# Fitting a nanobody to a bacterial DUF6922 domain

This site on a bacterial DUF6922 domain-containing protein poses a chemical problem: its helices mix oily side chains with lysines, arginine and acidic groups. A binder must cover the oily parts without stranding charges away from water.

Target sequence: MRKLPYFLEKYFWDVDFPGIDKKTYSAFIIERILEFGDKKSIRWMMNSFNLDEIKEVIIASRILSKKSANFWQIIFKIERDNILCFRKPSLQKQKMIWKY

Starting nanobody: QVQLVESVGGLVQPGDSLRLSCAASGPDDDDYIMAWFRQVPGKEREFVSHIFTERFPEYADSVEGRFTISRDSAKRTVYLQMNTLAPEDTAAYYCAALDFDISDRDINGDWNSWGQGTLVTVSS

Predicted complex (target, then binder):
């Protein structure tokens, strides 16, 4: 069982942090860092998981904010139509404004 | 807030190349994503290129294949190599940086820091 670095604890307020295993909870960890992570946490994420794993979390997340999903979609060049949180029934379709 | 200083631009001929640089100073964690924008007088500022870390460049369609963004994190400097320049590339070029330590990941909004801009003129 691989424990998370202590500087991540602030992002996992609602669970037993010492019990989080990196391999078992990878999607959950990635999702929290994508949404809330600072530079150090993001650097750790990029070094700890394959880019494909991180992209899959962005695509499939139902709880990333629209701002976070849009940000990472641009950074990693993910097709907007693939991202689930933009396709929720109650959401208006969005374009990247600065692509004019 | 990080401070950004662009290199001097220039006057060049069509087909020429020019390399811009932008050096960051100030808070170390404010320049994790760096970008180039440009503005033609009378038009809105437009995206040219950005780079996340040293590994993930992105380009506007109009410059892809001709421009290359790169970064030296040790020098806190981002570069824009502009090849095959054409008159339509004439613009003021601006360096920008986005701070990850702010939780509002709004890449479509205002970037945190901007350089003063540097003029690139390609003769017609």
């Amino acid at each position: 069982m691989r424990k998370l670095p202590y500087f991540l604890e602030k992002y996992f307020w609602d669970v037993d942090f010492p019990g989080i295993d990196k391999k078992t909870y990878s999607a959950f960890i990635i999702e929290r860092i994508l949404e809330f992570g600072d530079k150090k946490s993001i650097r750790w994420m990029m070094n700890s998981f394959n880019l494909d794993e991180i992209k899959e979390v962005i695509i499939a997340s139902r709880i990333l904010s629209k701002k976070s999903a849009n940000f990472w979609q641009i950074i990693f060049k993910i097709e907007r139509d693939n991202i689930l949180c933009f396709r929720k029934p109650s959401l208006q379709k969005q374009k990247m404004i600065w692509k004019y | 807030q990080v401070q950004l200083v662009e290199s001097v631009g220039g006057l060049v001929q069509p087909g020429d190349s020019l390399r811009l640089s932008c050096a960051a100073s100030g808070p170390d964690d404010d320049d994790y994503i760096m970008a180039w924008f440009r503005q033609v007088p009378g038009k809105e500022r437009e995206f040219v290129s950005h780079i996340f870390t040293e590994r993930f460049p992105e380009y506007a369609d109009s410059v892809e294949g001709r421009f290359t963004i790169s970064r030296d994190s040790a020098k806190r400097t981002v570069y824009l190599q502009m090849n095959t320049l054409a008159p339509e590339d004439t613009a003021a070029y601006y360096c920008a940086a986005l701070d990850f330590d702010i939780s509002d990941r709004d890449i479509n909004g205002d970037w945190n820091s901007w350089g003063q801009g540097t003029l690139v003129t390609v003769s017609s």

All structures and binding effects here are inferred by computation, not observed in experiments. Numbering is sequential along each chain rather than by an antibody scheme. Edits are always to the nanobody, whose binding loops are CDR1 to CDR3. Each trial is compared with the baseline, the best design so far.

## Trial 1

Q: What follows from changing aspartate 31 to threonine, aspartate 104 to glutamine and isoleucine 107 to leucine?

A: The set is predicted to weaken binding, and no reliable pose emerges. In the baseline's CDR3, Asp104 forms a salt bridge with target Lys67, and Ile107 rests on target Phe71 and Ile74. Glutamine lacks the charge, and leucine branches differently.

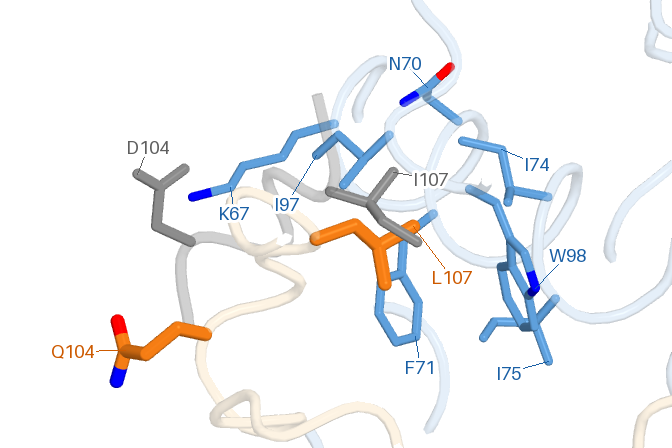
Isoleucine 107 to leucine and aspartate 104 to glutamine near target Lys67, Phe71 and Ile74, with old side chains gray, new ones orange and target residues blue. These views use one predicted model apiece and draw its polar contacts as dashes; the description keeps to bonds found in a majority of the models.

## Trial 2

Q: How do phenylalanine 100 to leucine and isoleucine 107 to serine fare in CDR3?

A: They are expected to hurt. Leu100 keeps target Ile42 and Phe71 but loses Lys39 and Trp72, while Ser107 makes no lasting contact. The pose shifts, plausibly because less oily surface holds it.

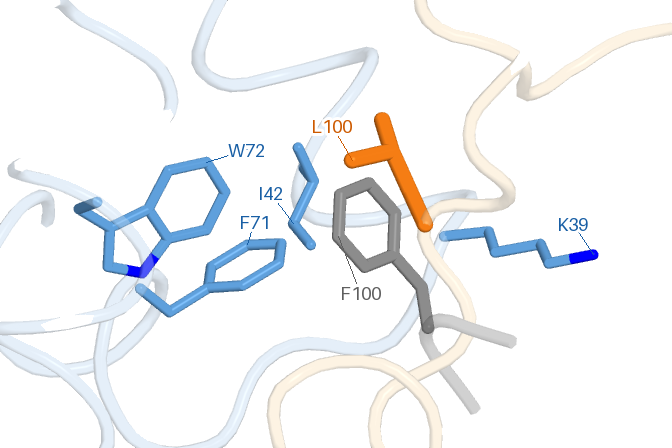
Phenylalanine 100 to leucine among target Lys39, Ile42, Phe71 and Trp72.

## Trial 3

Q: What about tyrosine 32 to valine, arginine 105 to leucine and isoleucine 107 to valine?

A: Weaker binding is predicted, with no dependable pose. In CDR1, Tyr32 lies against target Lys39 and Arg43. In CDR3, Arg105 hydrogen-bonds to the backbone of target Ile33, Leu34 and Gly37, which leucine's side chain cannot do.

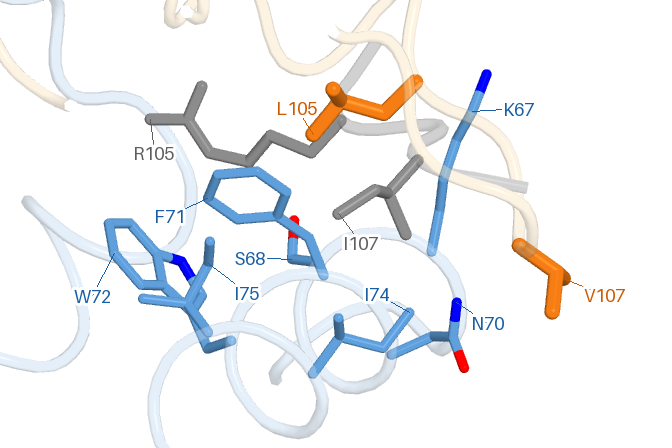
Arginine 105 to leucine and isoleucine 107 to valine near target Phe71 and Ile74.

## Trial 4

Q: What comes of phenylalanine 52 to lysine and asparagine 108 to glutamate?

A: The pair is predicted to weaken binding greatly, leaving the pose uncertain. Phe52 in CDR2 nestles against target Met46, Trp72, Ile75 and Phe76, oily surroundings that probably suit a charge poorly. Asn108 in CDR3 only grazes the target.

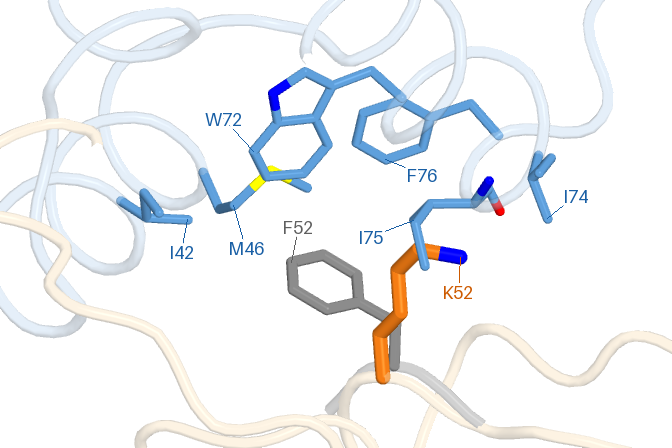
Phenylalanine 52 to lysine, overlaid on the baseline pose near target Met46, Trp72 and Phe76.

## Trial 5

Q: Suppose we change phenylalanine 52 to leucine, aspartate 104 to leucine and aspartate 106 to asparagine?

A: This is expected to hurt. Leu52 retains only target Met46, suggesting that oiliness alone cannot replace the ring. Leu104 trades the salt bridge with target Lys67 for a backbone hydrogen bond, and Asn106 in CDR3 brushes target Phe71.

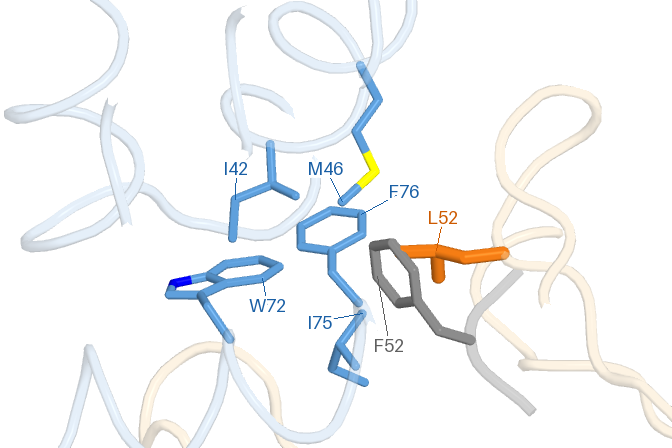
Phenylalanine 52 to leucine beside target Met46, Trp72, Ile75 and Phe76.

## Trial 6

Q: How do threonine 53 to serine, phenylalanine 56 to tyrosine and glycine 109 to aspartate fare?

A: They are predicted to strengthen binding and enter the baseline. Tyr56 in CDR2 keeps target Met46 and Leu51 but loses Phe76, while positions 53 and 109 still make no stable contact. Nearby, the binder's His50 gains packing and a backbone hydrogen bond with target Ile75, which may contribute.

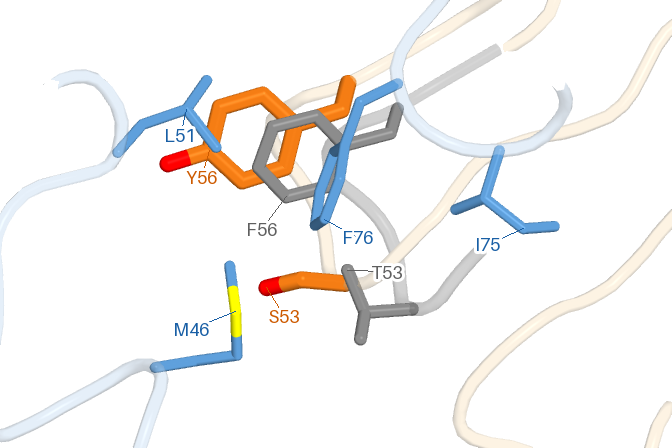
Phenylalanine 56 to tyrosine and threonine 53 to serine near target Met46, Leu51 and Phe76.

## Trial 7

Q: What follows from aspartate 29 to phenylalanine, aspartate 104 to glycine and aspartate 106 to threonine?

A: The edits are expected to hurt. Gly104 makes a backbone hydrogen bond with target Lys67, but Thr106 loses aspartate's hydrogen bond to target Gln94, and Phe29 in CDR1 finds no partner. The pose moves, breaking the salt bridge between framework Glu64 and target Lys77.

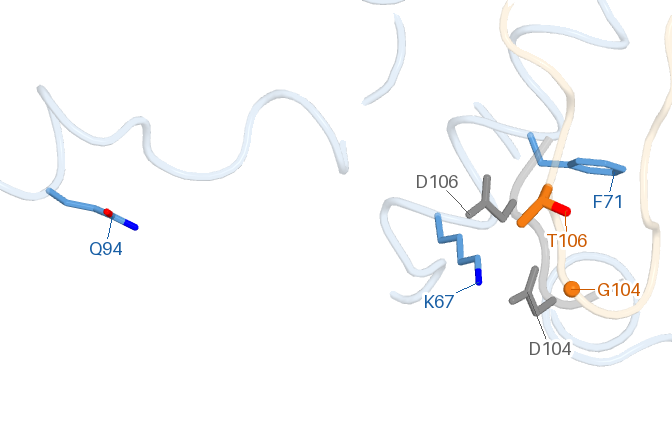
Aspartate 106 to threonine and aspartate 104 to glycine near target Lys67, Phe71 and Gln94.

## Trial 8

Q: And aspartate 104 to threonine with aspartate 106 to phenylalanine?

A: Stronger binding is predicted, so both are kept. Where Asp104 only skims target Lys67, Thr104 makes a backbone hydrogen bond. Phe106 gives up target Gln94 and grazes Lys67 and Phe71. The pose shifts, bringing the binder's Phe47 and His50 against target Lys77. Trial 7 alters the same positions with similar local contacts, so those alone do not explain the gain.

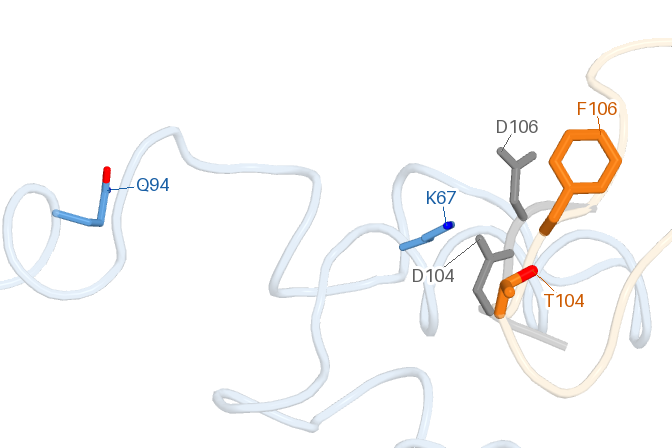
Aspartate 106 to phenylalanine and aspartate 104 to threonine near target Lys67 and Gln94.

## Trial 9

Q: What about tyrosine 56 to phenylalanine, threonine 104 to glycine and isoleucine 107 to threonine?

A: Together they are expected to hurt badly. Phe56 adds target Leu51, but Gly104 loses target Lys67 as the pose shifts. Ile107 covers target Phe71, Ile74 and Ile75, a patch that the smaller, polar threonine largely vacates.

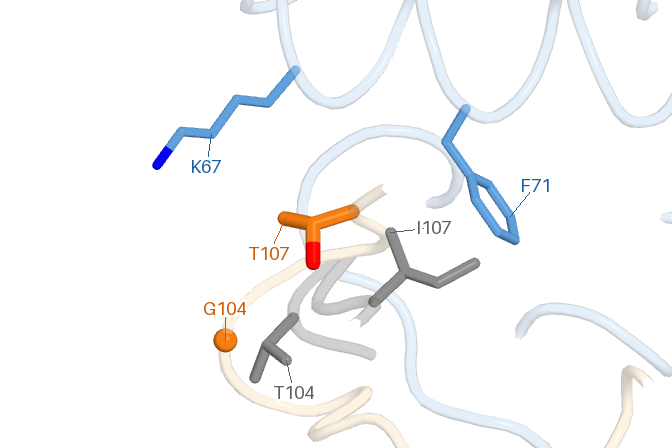
Isoleucine 107 to threonine and threonine 104 to glycine near target Lys67 and Phe71, with the baseline overlaid on the new pose.

## Trial 10

Q: What comes of histidine 50 to methionine and arginine 105 to serine?

A: These are predicted to weaken binding sharply, and the nanobody docks differently. Met50 in CDR2 loses the hydrogen bond to target Ile75, and Ser105 loses arginine's backbone partners. Both replacements probably remove anchors that orient the binder.

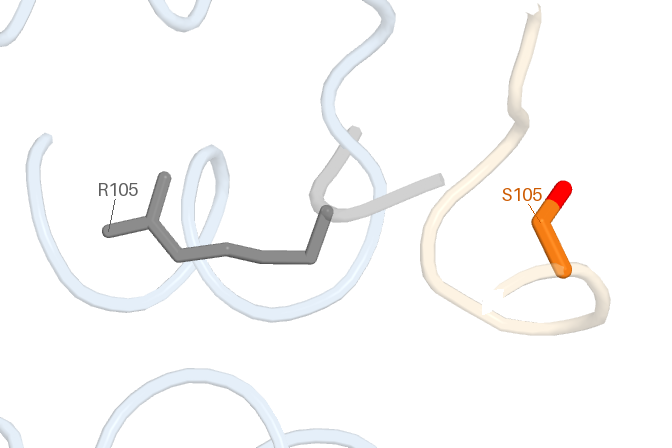
Arginine 105 to serine, with the baseline overlaid on the new pose and no target residue close enough to draw.

## Trial 11

Q: How do aspartate 29 to phenylalanine, arginine 55 to leucine and asparagine 108 to aspartate fare?

A: They are expected to help, and all join the baseline. In CDR2, Leu55 exchanges a hydrogen bond with target Asn47 for packing on Arg43. Neighbouring Ser53 gains a hydrogen bond, and Glu54 a salt bridge, with target Lys39. Removing a positive charge may ease the approach to this basic patch. Phe29 stays clear of the target, and Asp108 hardly meets it.

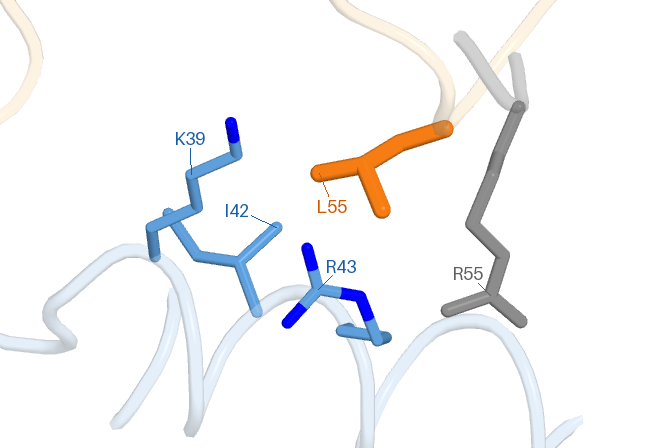
Arginine 55 to leucine near target Lys39, Ile42 and Arg43, with the earlier binder overlaid on the new pose.

## Trial 12

Q: Suppose we change serine 53 to aspartate and aspartate 101 to glutamate?

A: Much weaker binding is predicted, without a trustworthy pose. Ser53 hydrogen-bonds to target Lys39, and Asp101 in CDR3 just skims target Phe71. An acid might seem to suit that lysine, so the contacts leave this result unexplained.

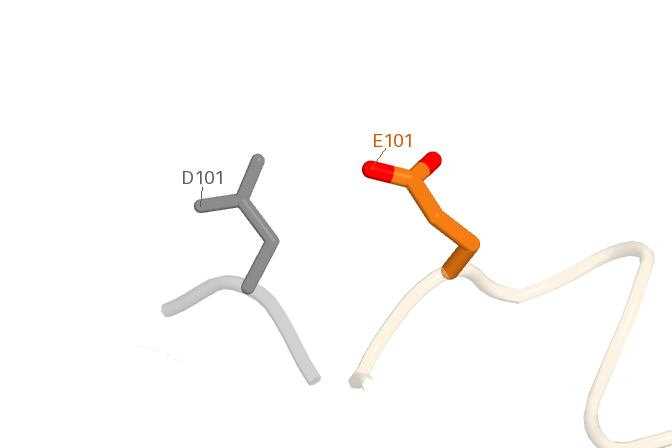
Aspartate 101 to glutamate, overlaid on the baseline pose, with no target residue close enough to draw.

## Trial 13

Q: What follows from isoleucine 33 to leucine, isoleucine 102 to glycine and arginine 105 to serine?

A: This is expected to hurt severely, and no convincing pose forms. The binder's Ile33, in CDR1, rests on target Ile75, and Ile102, in CDR3, on target Asp38 and Lys39. Glycine removes the latter side chain, while serine again lacks arginine's reach.

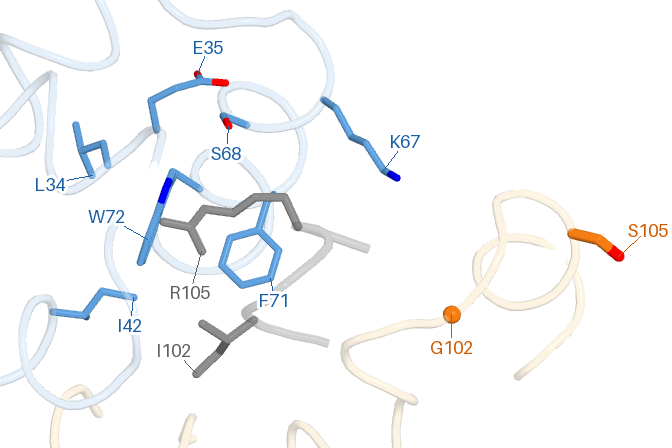
Arginine 105 to serine and isoleucine 102 to glycine, overlaid on the baseline pose near target Leu34, Ile42 and Phe71.

## Trial 14

Q: What about phenylalanine 52 to proline, tyrosine 56 to phenylalanine and isoleucine 107 to serine?

A: They are predicted to weaken binding greatly, with the pose unresolved. All three baseline residues meet target Ile75, and Phe52 and Ile107 also share target Phe71. Shrinking those two probably strips this oily patch of cover.

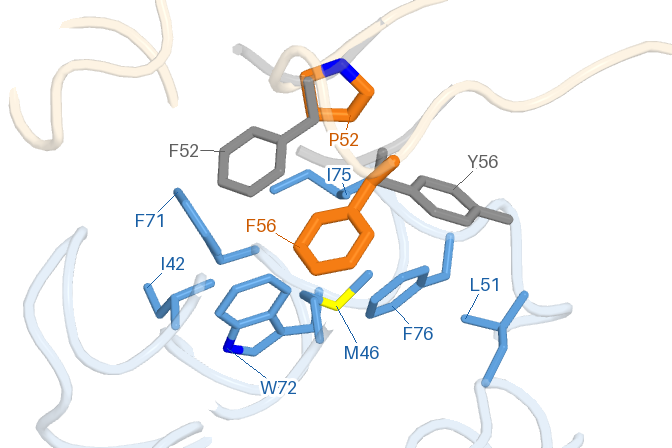
Tyrosine 56 to phenylalanine and phenylalanine 52 to proline, overlaid on the baseline pose near target Phe71, Ile75 and Phe76.

## Trial 15

Q: How do serine 53 to leucine, arginine 105 to lysine and phenylalanine 106 to methionine fare?

A: The set is expected to hurt considerably. Leu53 leaves target Lys39 for Arg43, and the binder's Glu54 loses its bridge to that lysine. Lys105 bonds to the backbone of target Leu34 and Glu35, missing Ile33 and Gly37, so charge alone may not replace arginine's forked tip. Met106 remains peripheral.

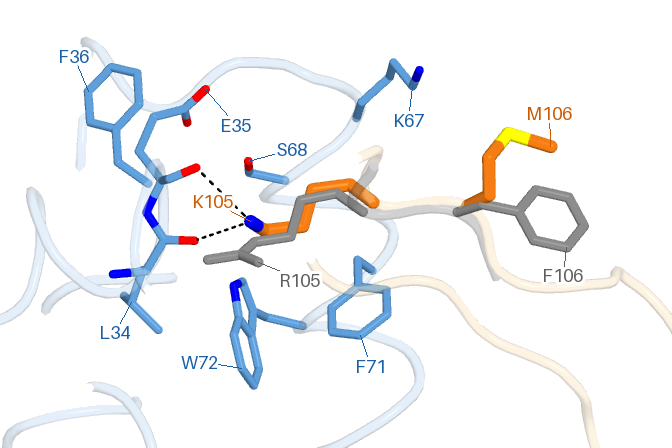
Arginine 105 to lysine and phenylalanine 106 to methionine near target Leu34, Glu35 and Phe71.

## Trial 16

Q: What comes of isoleucine 102 to valine, threonine 104 to glycine and isoleucine 107 to serine?

A: A large loss of binding is predicted. All three smaller side chains lose lasting contact, including position 102 with target Asp38 and Lys39. The pose shifts, suggesting that the trimmed CDR3 no longer holds its place.

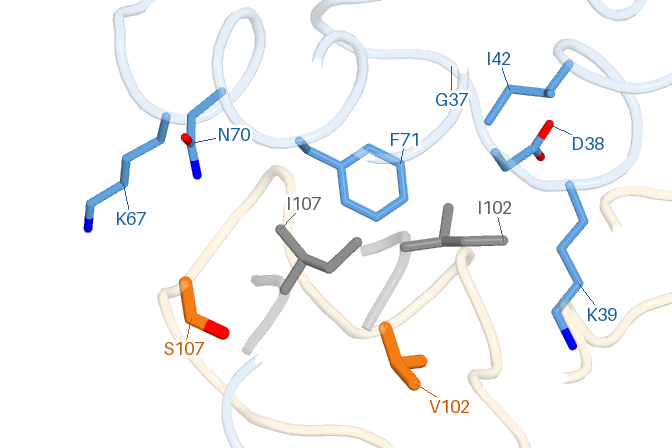
Isoleucine 102 to valine and isoleucine 107 to serine near target Asp38, Lys39 and Phe71.

## Trial 17

Q: And isoleucine 33 to valine, isoleucine 102 to phenylalanine and phenylalanine 106 to tryptophan?

A: They are predicted to weaken binding. Phe102 additionally reaches target Ile42, Phe71 and Trp72, but Val33 draws back from target Ile75 and Trp106 remains peripheral. Ser53 and Glu54 lose their polar links to the target, which may outweigh the extra packing.

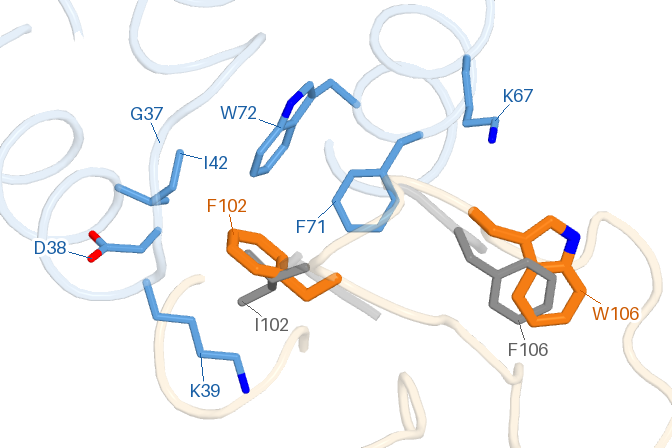
Isoleucine 102 to phenylalanine and phenylalanine 106 to tryptophan near target Lys39, Phe71 and Trp72.

## Trial 18

Q: What follows from arginine 105 to glutamate and isoleucine 107 to leucine?

A: The pair is expected to hurt greatly. Glutamate cannot donate arginine's hydrogen bonds and only brushes target Lys67. In the shifted pose, Leu107 loses the oily patch despite matching isoleucine in size.

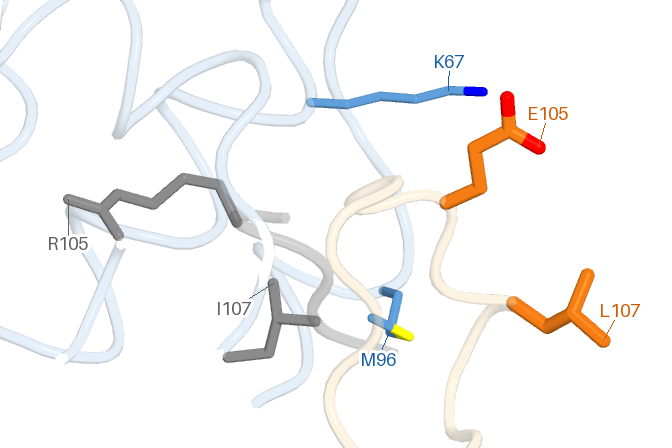
Arginine 105 to glutamate and isoleucine 107 to leucine near target Lys67 and Met96, with the baseline overlaid on the new pose.

## Trial 19

Q: What about phenylalanine 52 to valine, threonine 104 to aspartate and arginine 105 to histidine?

A: Far weaker binding is predicted, with no reliable pose. Valine lacks the ring that covers target Phe71, Trp72 and Ile75, and histidine is probably too short for arginine's backbone partners. Asp104 restores the starting residue in place of the threonine bonded to target Lys67.

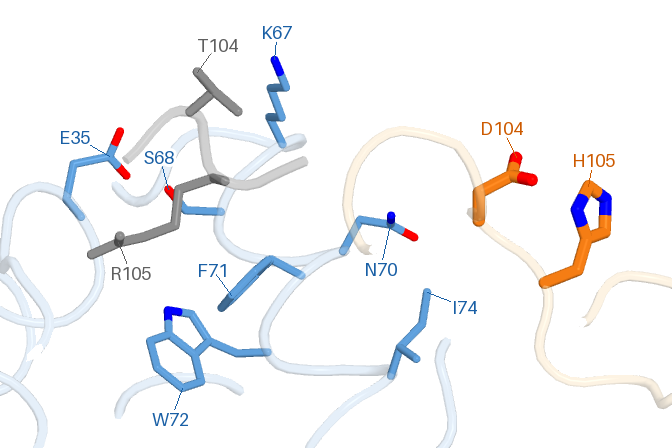
Arginine 105 to histidine and threonine 104 to aspartate, overlaid on the baseline pose near target Glu35, Lys67 and Phe71.

## What this target wants

The best design is that of trial 11, which also carries the edits of trials 6 and 8. Its interface is modelled with confidence, and it is predicted to bind far better than the start.

Final nanobody: QVQLVESVGGLVQPGDSLRLSCAASGPDFDDYIMAWFRQVPGKEREFVSHIFSELYPEYADSVEGRFTISRDSAKRTVYLQMNTLAPEDTAAYYCAALDFDISTRFIDDDWNSWGQGTLVTVSS

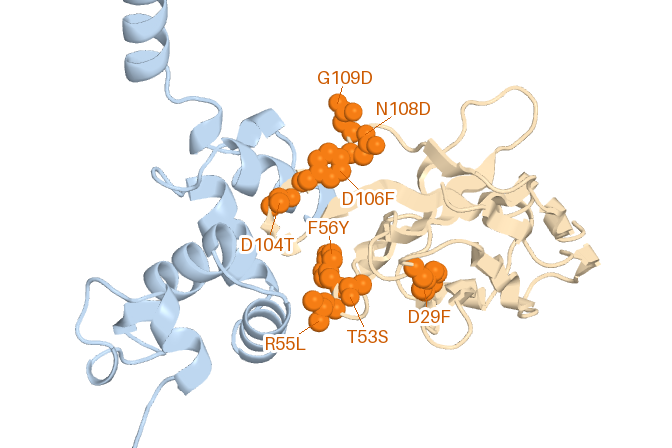
The final complex, with the target pale blue, the binder pale orange and side chains that differ from the start as orange spheres.

Edits always come in groups, so each position's role is an inference. The predictions favor aromatic rings at binder positions 52, 56 and 100 and isoleucine at 107, covering the oily surface around target Phe71 and Ile75. They favor Arg105 and His50 as hydrogen-bond partners for the target's backbone, with Thr104 beside target Lys67. Against target Lys39 and Arg43, they favor a small polar Ser53, an acidic Glu54 and nonpolar Leu55 and Ile102.

They disfavor replacing Phe52, Arg105 or Ile107: every variant that does so, even conservatively, is predicted to bind less well.